# Side-chain swaps in a minibinder against Mini-ribonuclease 3

The target is Mini-ribonuclease 3 from Eubacteriales.

Target sequence: MNCEELNLTLSCNEAKQLNPLVLAYIGDAAYEIFVRTYLLNKNINLNAHKLHVKGIKYVNAHAQSEYMKRLMDKISEEEIGIFKRGRNAKSPTVPKNANVTEYRMATGFETLLGYLHISGQKERLKEIFEFIIGEGEV

Starting binder sequence: LSEEIEDRIAAIGYIPYNKYMSEAEFRRAGRELRELKKVAIEAYEREPSPQLKRLIERIVEAEEAYEKGVTAFVQAFIKLGEVLDEQ

All structures and outcomes here are computed predictions, and none is a laboratory measurement.

## Helix 4 and the loop after helix 1

The first design, I78->H, is a predicted loss against the starting binder. Isoleucine, on the binder's helix 4, rests against target I56 and K57, whereas the histidine variant cannot be placed reliably on the target. A polar ring probably suits this greasy contact poorly.

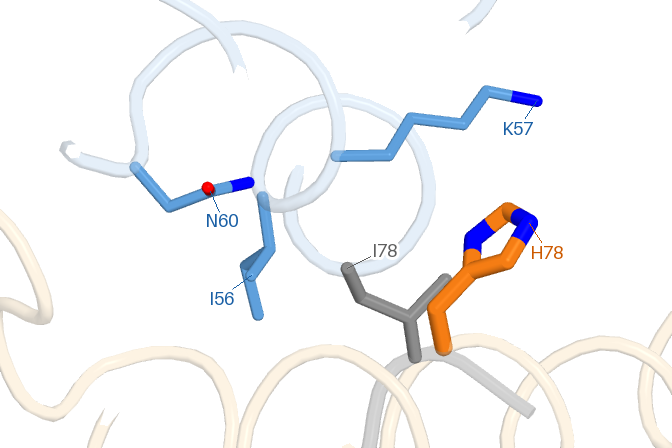
I78->H beside target I56, K57 and N60, with the old side chain in gray, the new one in orange and target residues in blue. Each close-up shows one of several predicted models, with close polar atoms joined by dashes; the text counts only contacts that most of the models share.

D85->W brings a large predicted gain and becomes the running best. The aspartate, near the end of helix 4, forms a salt bridge with target K54; tryptophan instead lies against both V53 and K54 of the target. Covering a valine and the hydrocarbon stem of a lysine appears to be worth more than the charge pair.

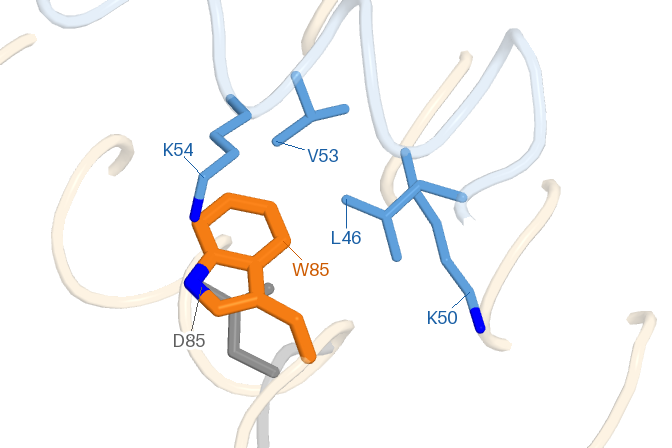
D85->W with target L46, K50, V53 and K54.

N18->M is predicted to diminish binding, so it is dropped. This loop asparagine hydrogen-bonds to target D28 and touches V59 and N60. Methionine meets target A61 and makes a backbone hydrogen bond to Y103, but its side chain cannot replace the bond to D28, a plausible cause of the loss. Binder E23 also loses its hydrogen bond to the backbone of target K96.

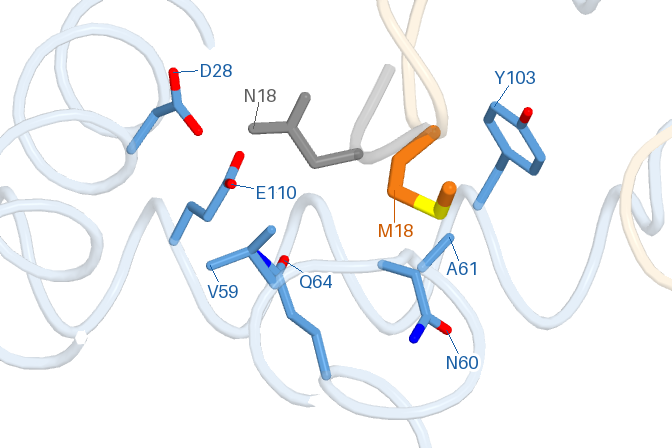
N18->M among target D28, V59, N60, A61, Q64, Y103 and E110.

With V74->Y, the predicted loss is large. The small valine on helix 4 sits against target N60, and with tyrosine no dependable bound arrangement emerges. The ring may be too bulky for the space.

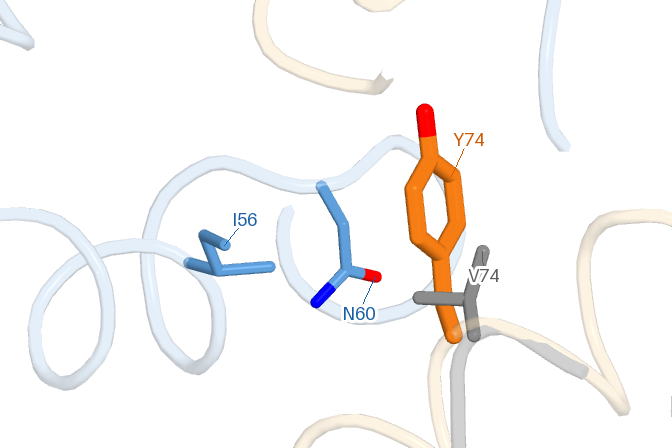
V74->Y next to target I56 and N60.

The triple swap K19->Y/F77->H/E82->F is predicted to diminish binding sharply. In the running best, binder K19 forms salt bridges with target D28 and E110, F77 leans on target I56, and E82 only grazes target K57. The variant's position on the target is uncertain. Removing the positive charge or making the I56 contact more polar could each be costly, but this design cannot separate the three swaps.

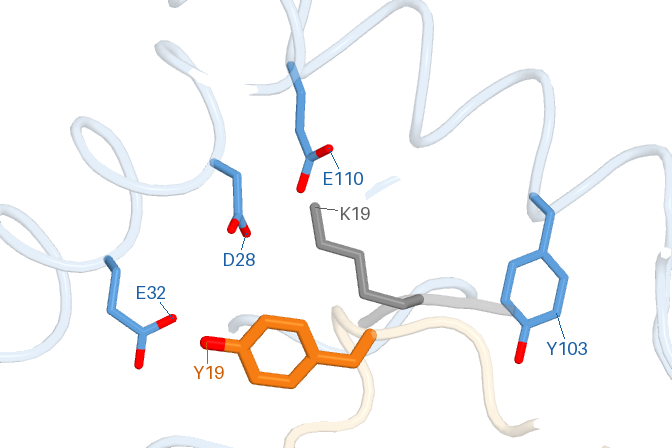
K19->Y, with the variant laid onto the earlier design's pose, near target D28, E32, Y103 and E110.

Y20->E/T71->E/Q75->D also gives a large predicted loss. The binder's Y20 had covered target S91 and P92, while T71 had slight contact with target N99 and E102, and Q75 with target N60 and H62. The variant has no trustworthy pose. Added negative charge near acidic target residues such as E102 is one possible cause, and removal of the tyrosine ring is another.

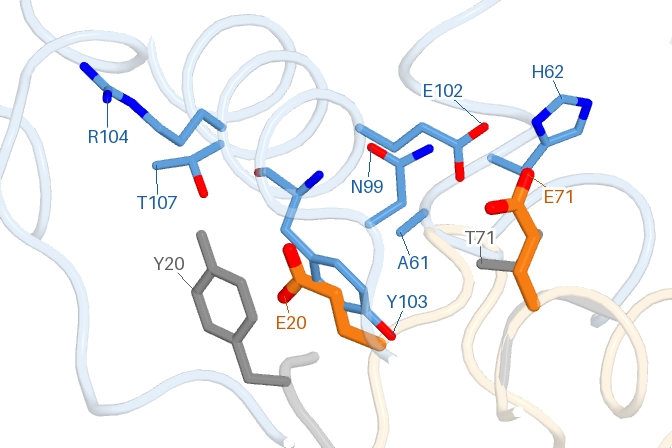
Y20->E and T71->E, with the variant laid onto the earlier design's pose, near target A61, H62, N99, E102, Y103, R104 and T107.

## Helices 1 and 2 and their neighbors

P16->V/M21->S/Q75->M is predicted to boost binding, and all three swaps enter the running best. On helix 1, valine reaches target I56, where proline had no consistent contact. On helix 4, methionine settles against target H62, which glutamine only brushed. The loop serine keeps methionine's faint contact with target P95 but not that with Y103.

Binder Y17 also gains contact with target H52, G55 and V59, while binder G13 loses its backbone hydrogen bond to H52. Fuller nonpolar coverage probably explains the gain, though no single swap can be credited.

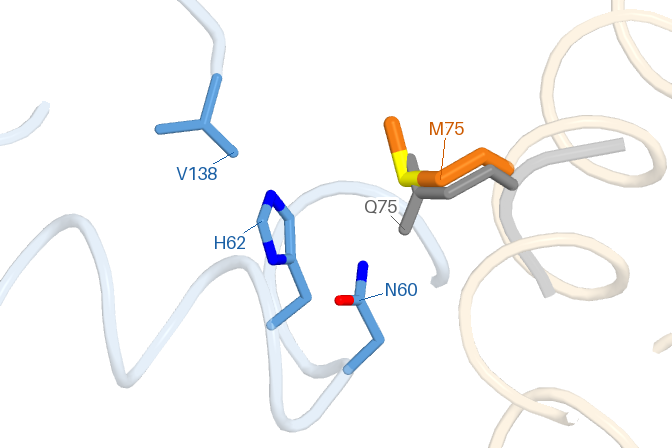
Q75->M with target N60, H62 and V138.

D7->S leaves predicted binding essentially unchanged and is not kept. The helix 1 aspartate only skims target H49, and serine makes no lasting contact. The salt bridge between binder E6 and target K50 disappears as well, which suggests that this pair contributes little.

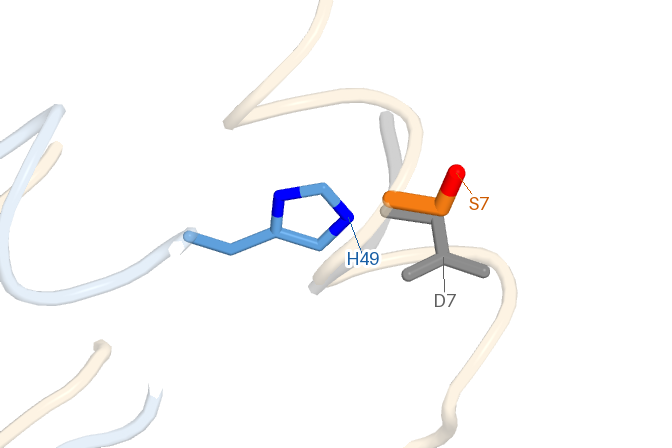
D7->S near target H49.

No appreciable predicted change follows from K37->F either, and the running best stands. Neither side chain at this helix 2 position engages the target consistently, so the new ring has no evident partner.

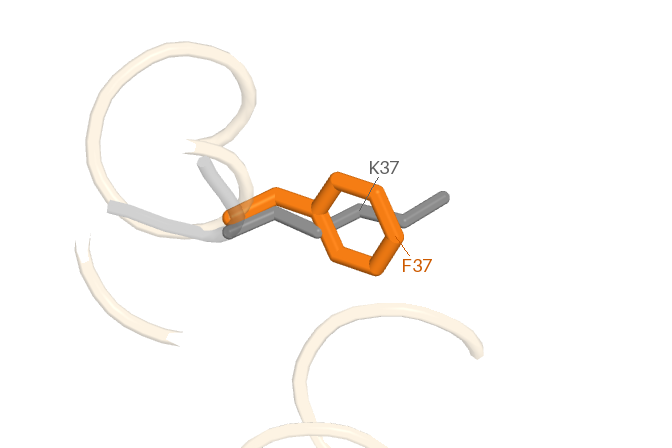
K37->F, with no target residue close enough to be drawn.

For K19->D/E23->W/G69->L, the result is a large predicted loss, and the complex is no longer modelled with confidence. In the running best, binder K19 pairs with target D28 and E110, lies against A61 and Y103, and hydrogen-bonds to Q64 and, through its own backbone, to Y103. Binder E23 touches target K96, and G69 just reaches target N97. An aspartate between two target acids should be repelled, although the other swaps may contribute.

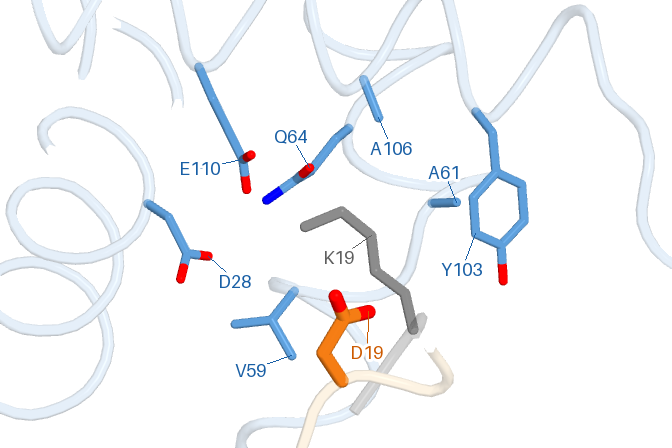
K19->D, with the variant laid onto the earlier design's pose, among target D28, V59, A61, Q64, Y103, A106 and E110.

On its own, K19->N is predicted to diminish binding greatly. Asparagine hydrogen-bonds to target Q64 and E110 and retains the backbone bond to Y103, but the salt bridges and the side-chain packing against A61 and Y103 are gone. Elsewhere, binder G13 regains its bond to target H52, and binder V70 loses contact with target A98. The site seems to need lysine's charge and reach, which a short neutral amide cannot supply.

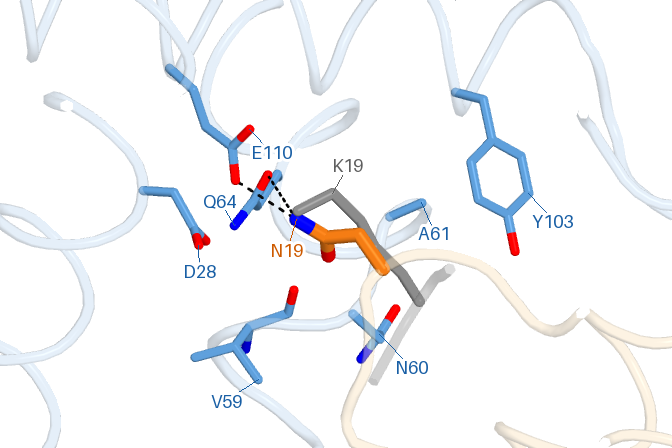
K19->N among target D28, V59, N60, A61, Q64, Y103 and E110.

A predicted gain comes from F26->W, which is carried into the running best. Phenylalanine at this helix 2 position has no stable contact with the target, whereas the larger indole reaches P95 in a target loop. Proline rings stack well against aromatic faces, and this contact probably accounts for the gain.

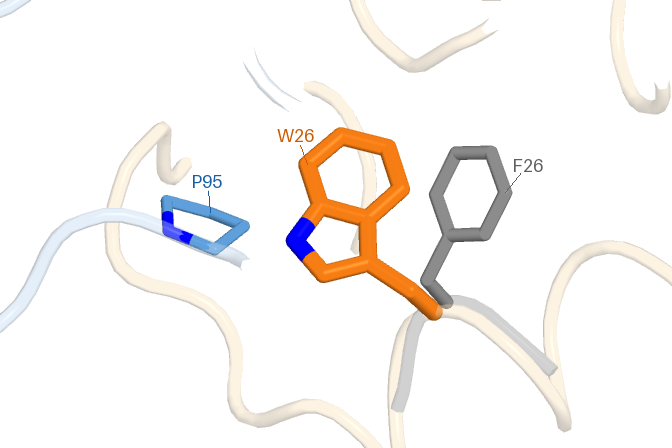
F26->W beside target P95.

## Contacts with target H62 and K96 and the acidic site

M75->L makes no real difference to predicted binding, so methionine stays. Both side chains rest on target H62, suggesting that this spot accepts more than one nonpolar shape.

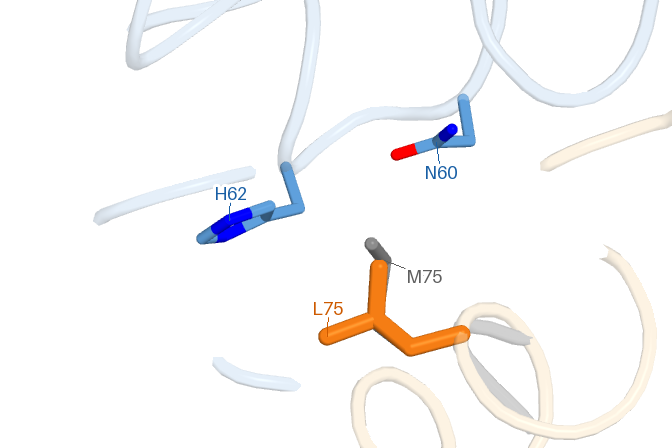
M75->L with target N60 and H62.

E23->D is likewise neutral in the prediction and is not adopted. Glutamate on helix 2 lies along target K96, while the shorter aspartate hydrogen-bonds to that residue's backbone. One contact apparently compensates for the other.

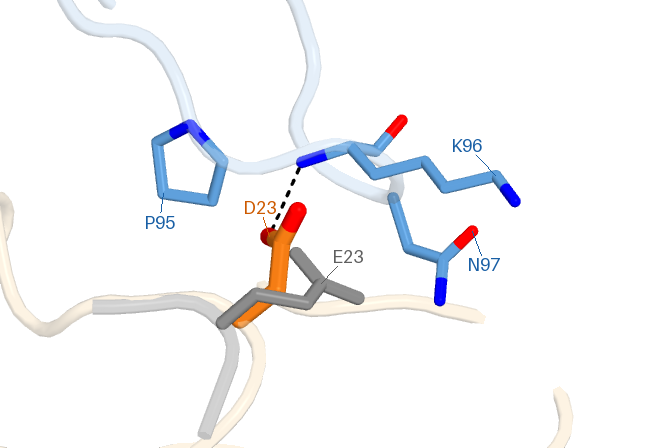
E23->D next to target P95, K96 and N97.

D7->E/K19->P/Q87->R produces a large predicted loss, with no reliable placement of the binder. Its D7 had only a glancing contact with target H49, and its terminal Q87 had no steady partner. Proline at position 19 removes the charge that paired with target D28 and E110, and it cannot donate a backbone hydrogen bond. Given the result of K19->N, this swap is the likeliest cause, though it is not isolated here.

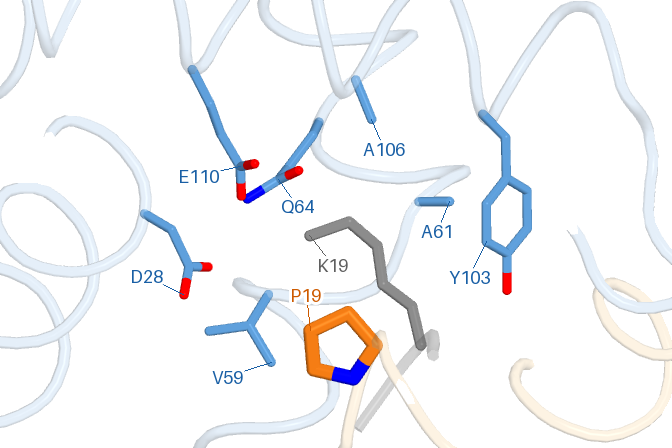
K19->P, with the variant laid onto the earlier design's pose, among target D28, V59, A61, Q64, Y103, A106 and E110.

## Helix 4 along target K50 to K57

The reversal W85->D is predicted to diminish binding, and tryptophan is retained. Aspartate restores the salt bridge with target K54 but gives up the ring's coverage of V53 and K54. Binder L84 also loses its backbone hydrogen bond to target K50. The direction agrees with D85->W, again suggesting a preference for a broad nonpolar surface.

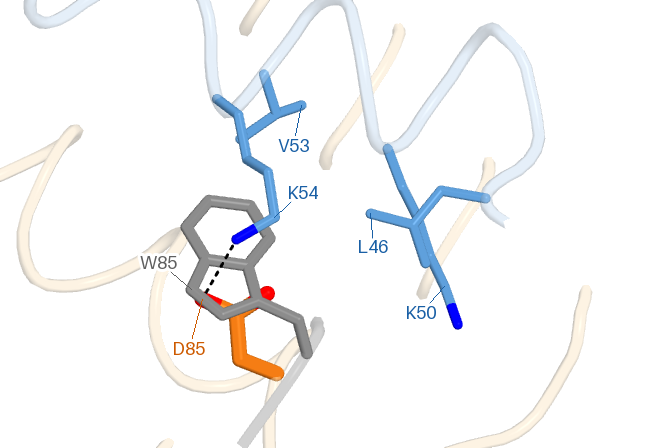
W85->D with target L46, K50, V53 and K54.

I78->L is a predicted loss, so isoleucine stays. Both isomers contact target I56 and K57, and these local contacts do not explain the difference. The hydrogen bond from binder Y14 to target H49 is lost, perhaps because the different branching shifts the binder a little. With both histidine and leucine faring worse, shape seems to matter here as well as hydrophobicity.

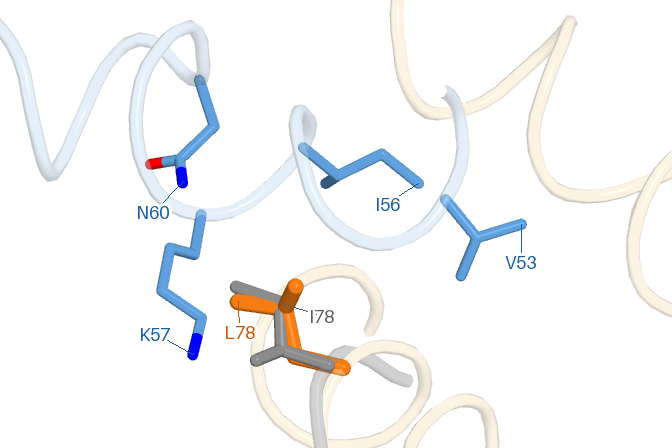
I78->L beside target V53, I56, K57 and N60.

## The complete interface

The best design overall carries P16->V/M21->S/F26->W/Q75->M/D85->W. It shows a large predicted gain over the starting binder, and its interface is modelled with confidence.

Final binder sequence: LSEEIEDRIAAIGYIVYNKYSSEAEWRRAGRELRELKKVAIEAYEREPSPQLKRLIERIVEAEEAYEKGVTAFVMAFIKLGEVLWEQ

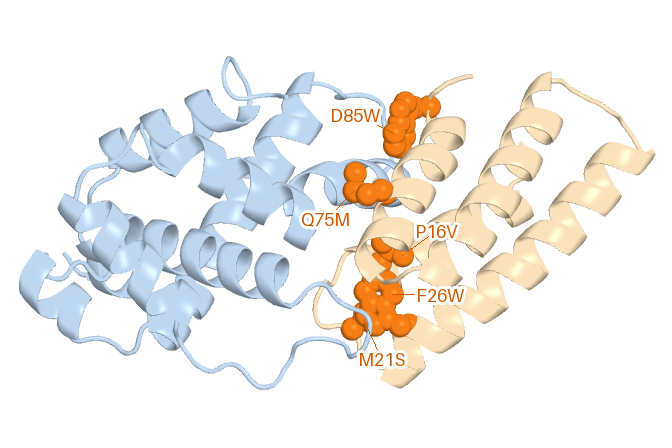
The whole final complex, with the target in pale blue, the binder in pale orange and the side chains that differ from the start as orange spheres.

## What the target wants from a binder

The predictions favor a long, positively charged side chain at binder position 19, where lysine bridges target D28 and E110. Every design that replaces it shows a large predicted loss. Beside it, asparagine is preferred to methionine at position 18.

Along the target helix bearing V53, K54, I56 and K57, the predictions favor well-fitted nonpolar side chains: tryptophan at binder position 85 and isoleucine at 78. Binder V16, Y17 and F77 also gather around target I56, and Y14 meets target H49 and H52, though none of these is tested alone. Farther along the interface, the favored choices are a small valine at binder position 74 against target N60, methionine or leucine at 75 against H62, and tryptophan at 26 against P95. Binder positions 7 and 37 tolerate the single swaps tried, and position 23 accepts either acid.

The predictions argue against removing the lysine at 19, placing a bulky ring at 74, using histidine or leucine at 78, and trading the tryptophan at 85 for a salt bridge. They also disfavor making positions 20, 71 and 75 acidic together.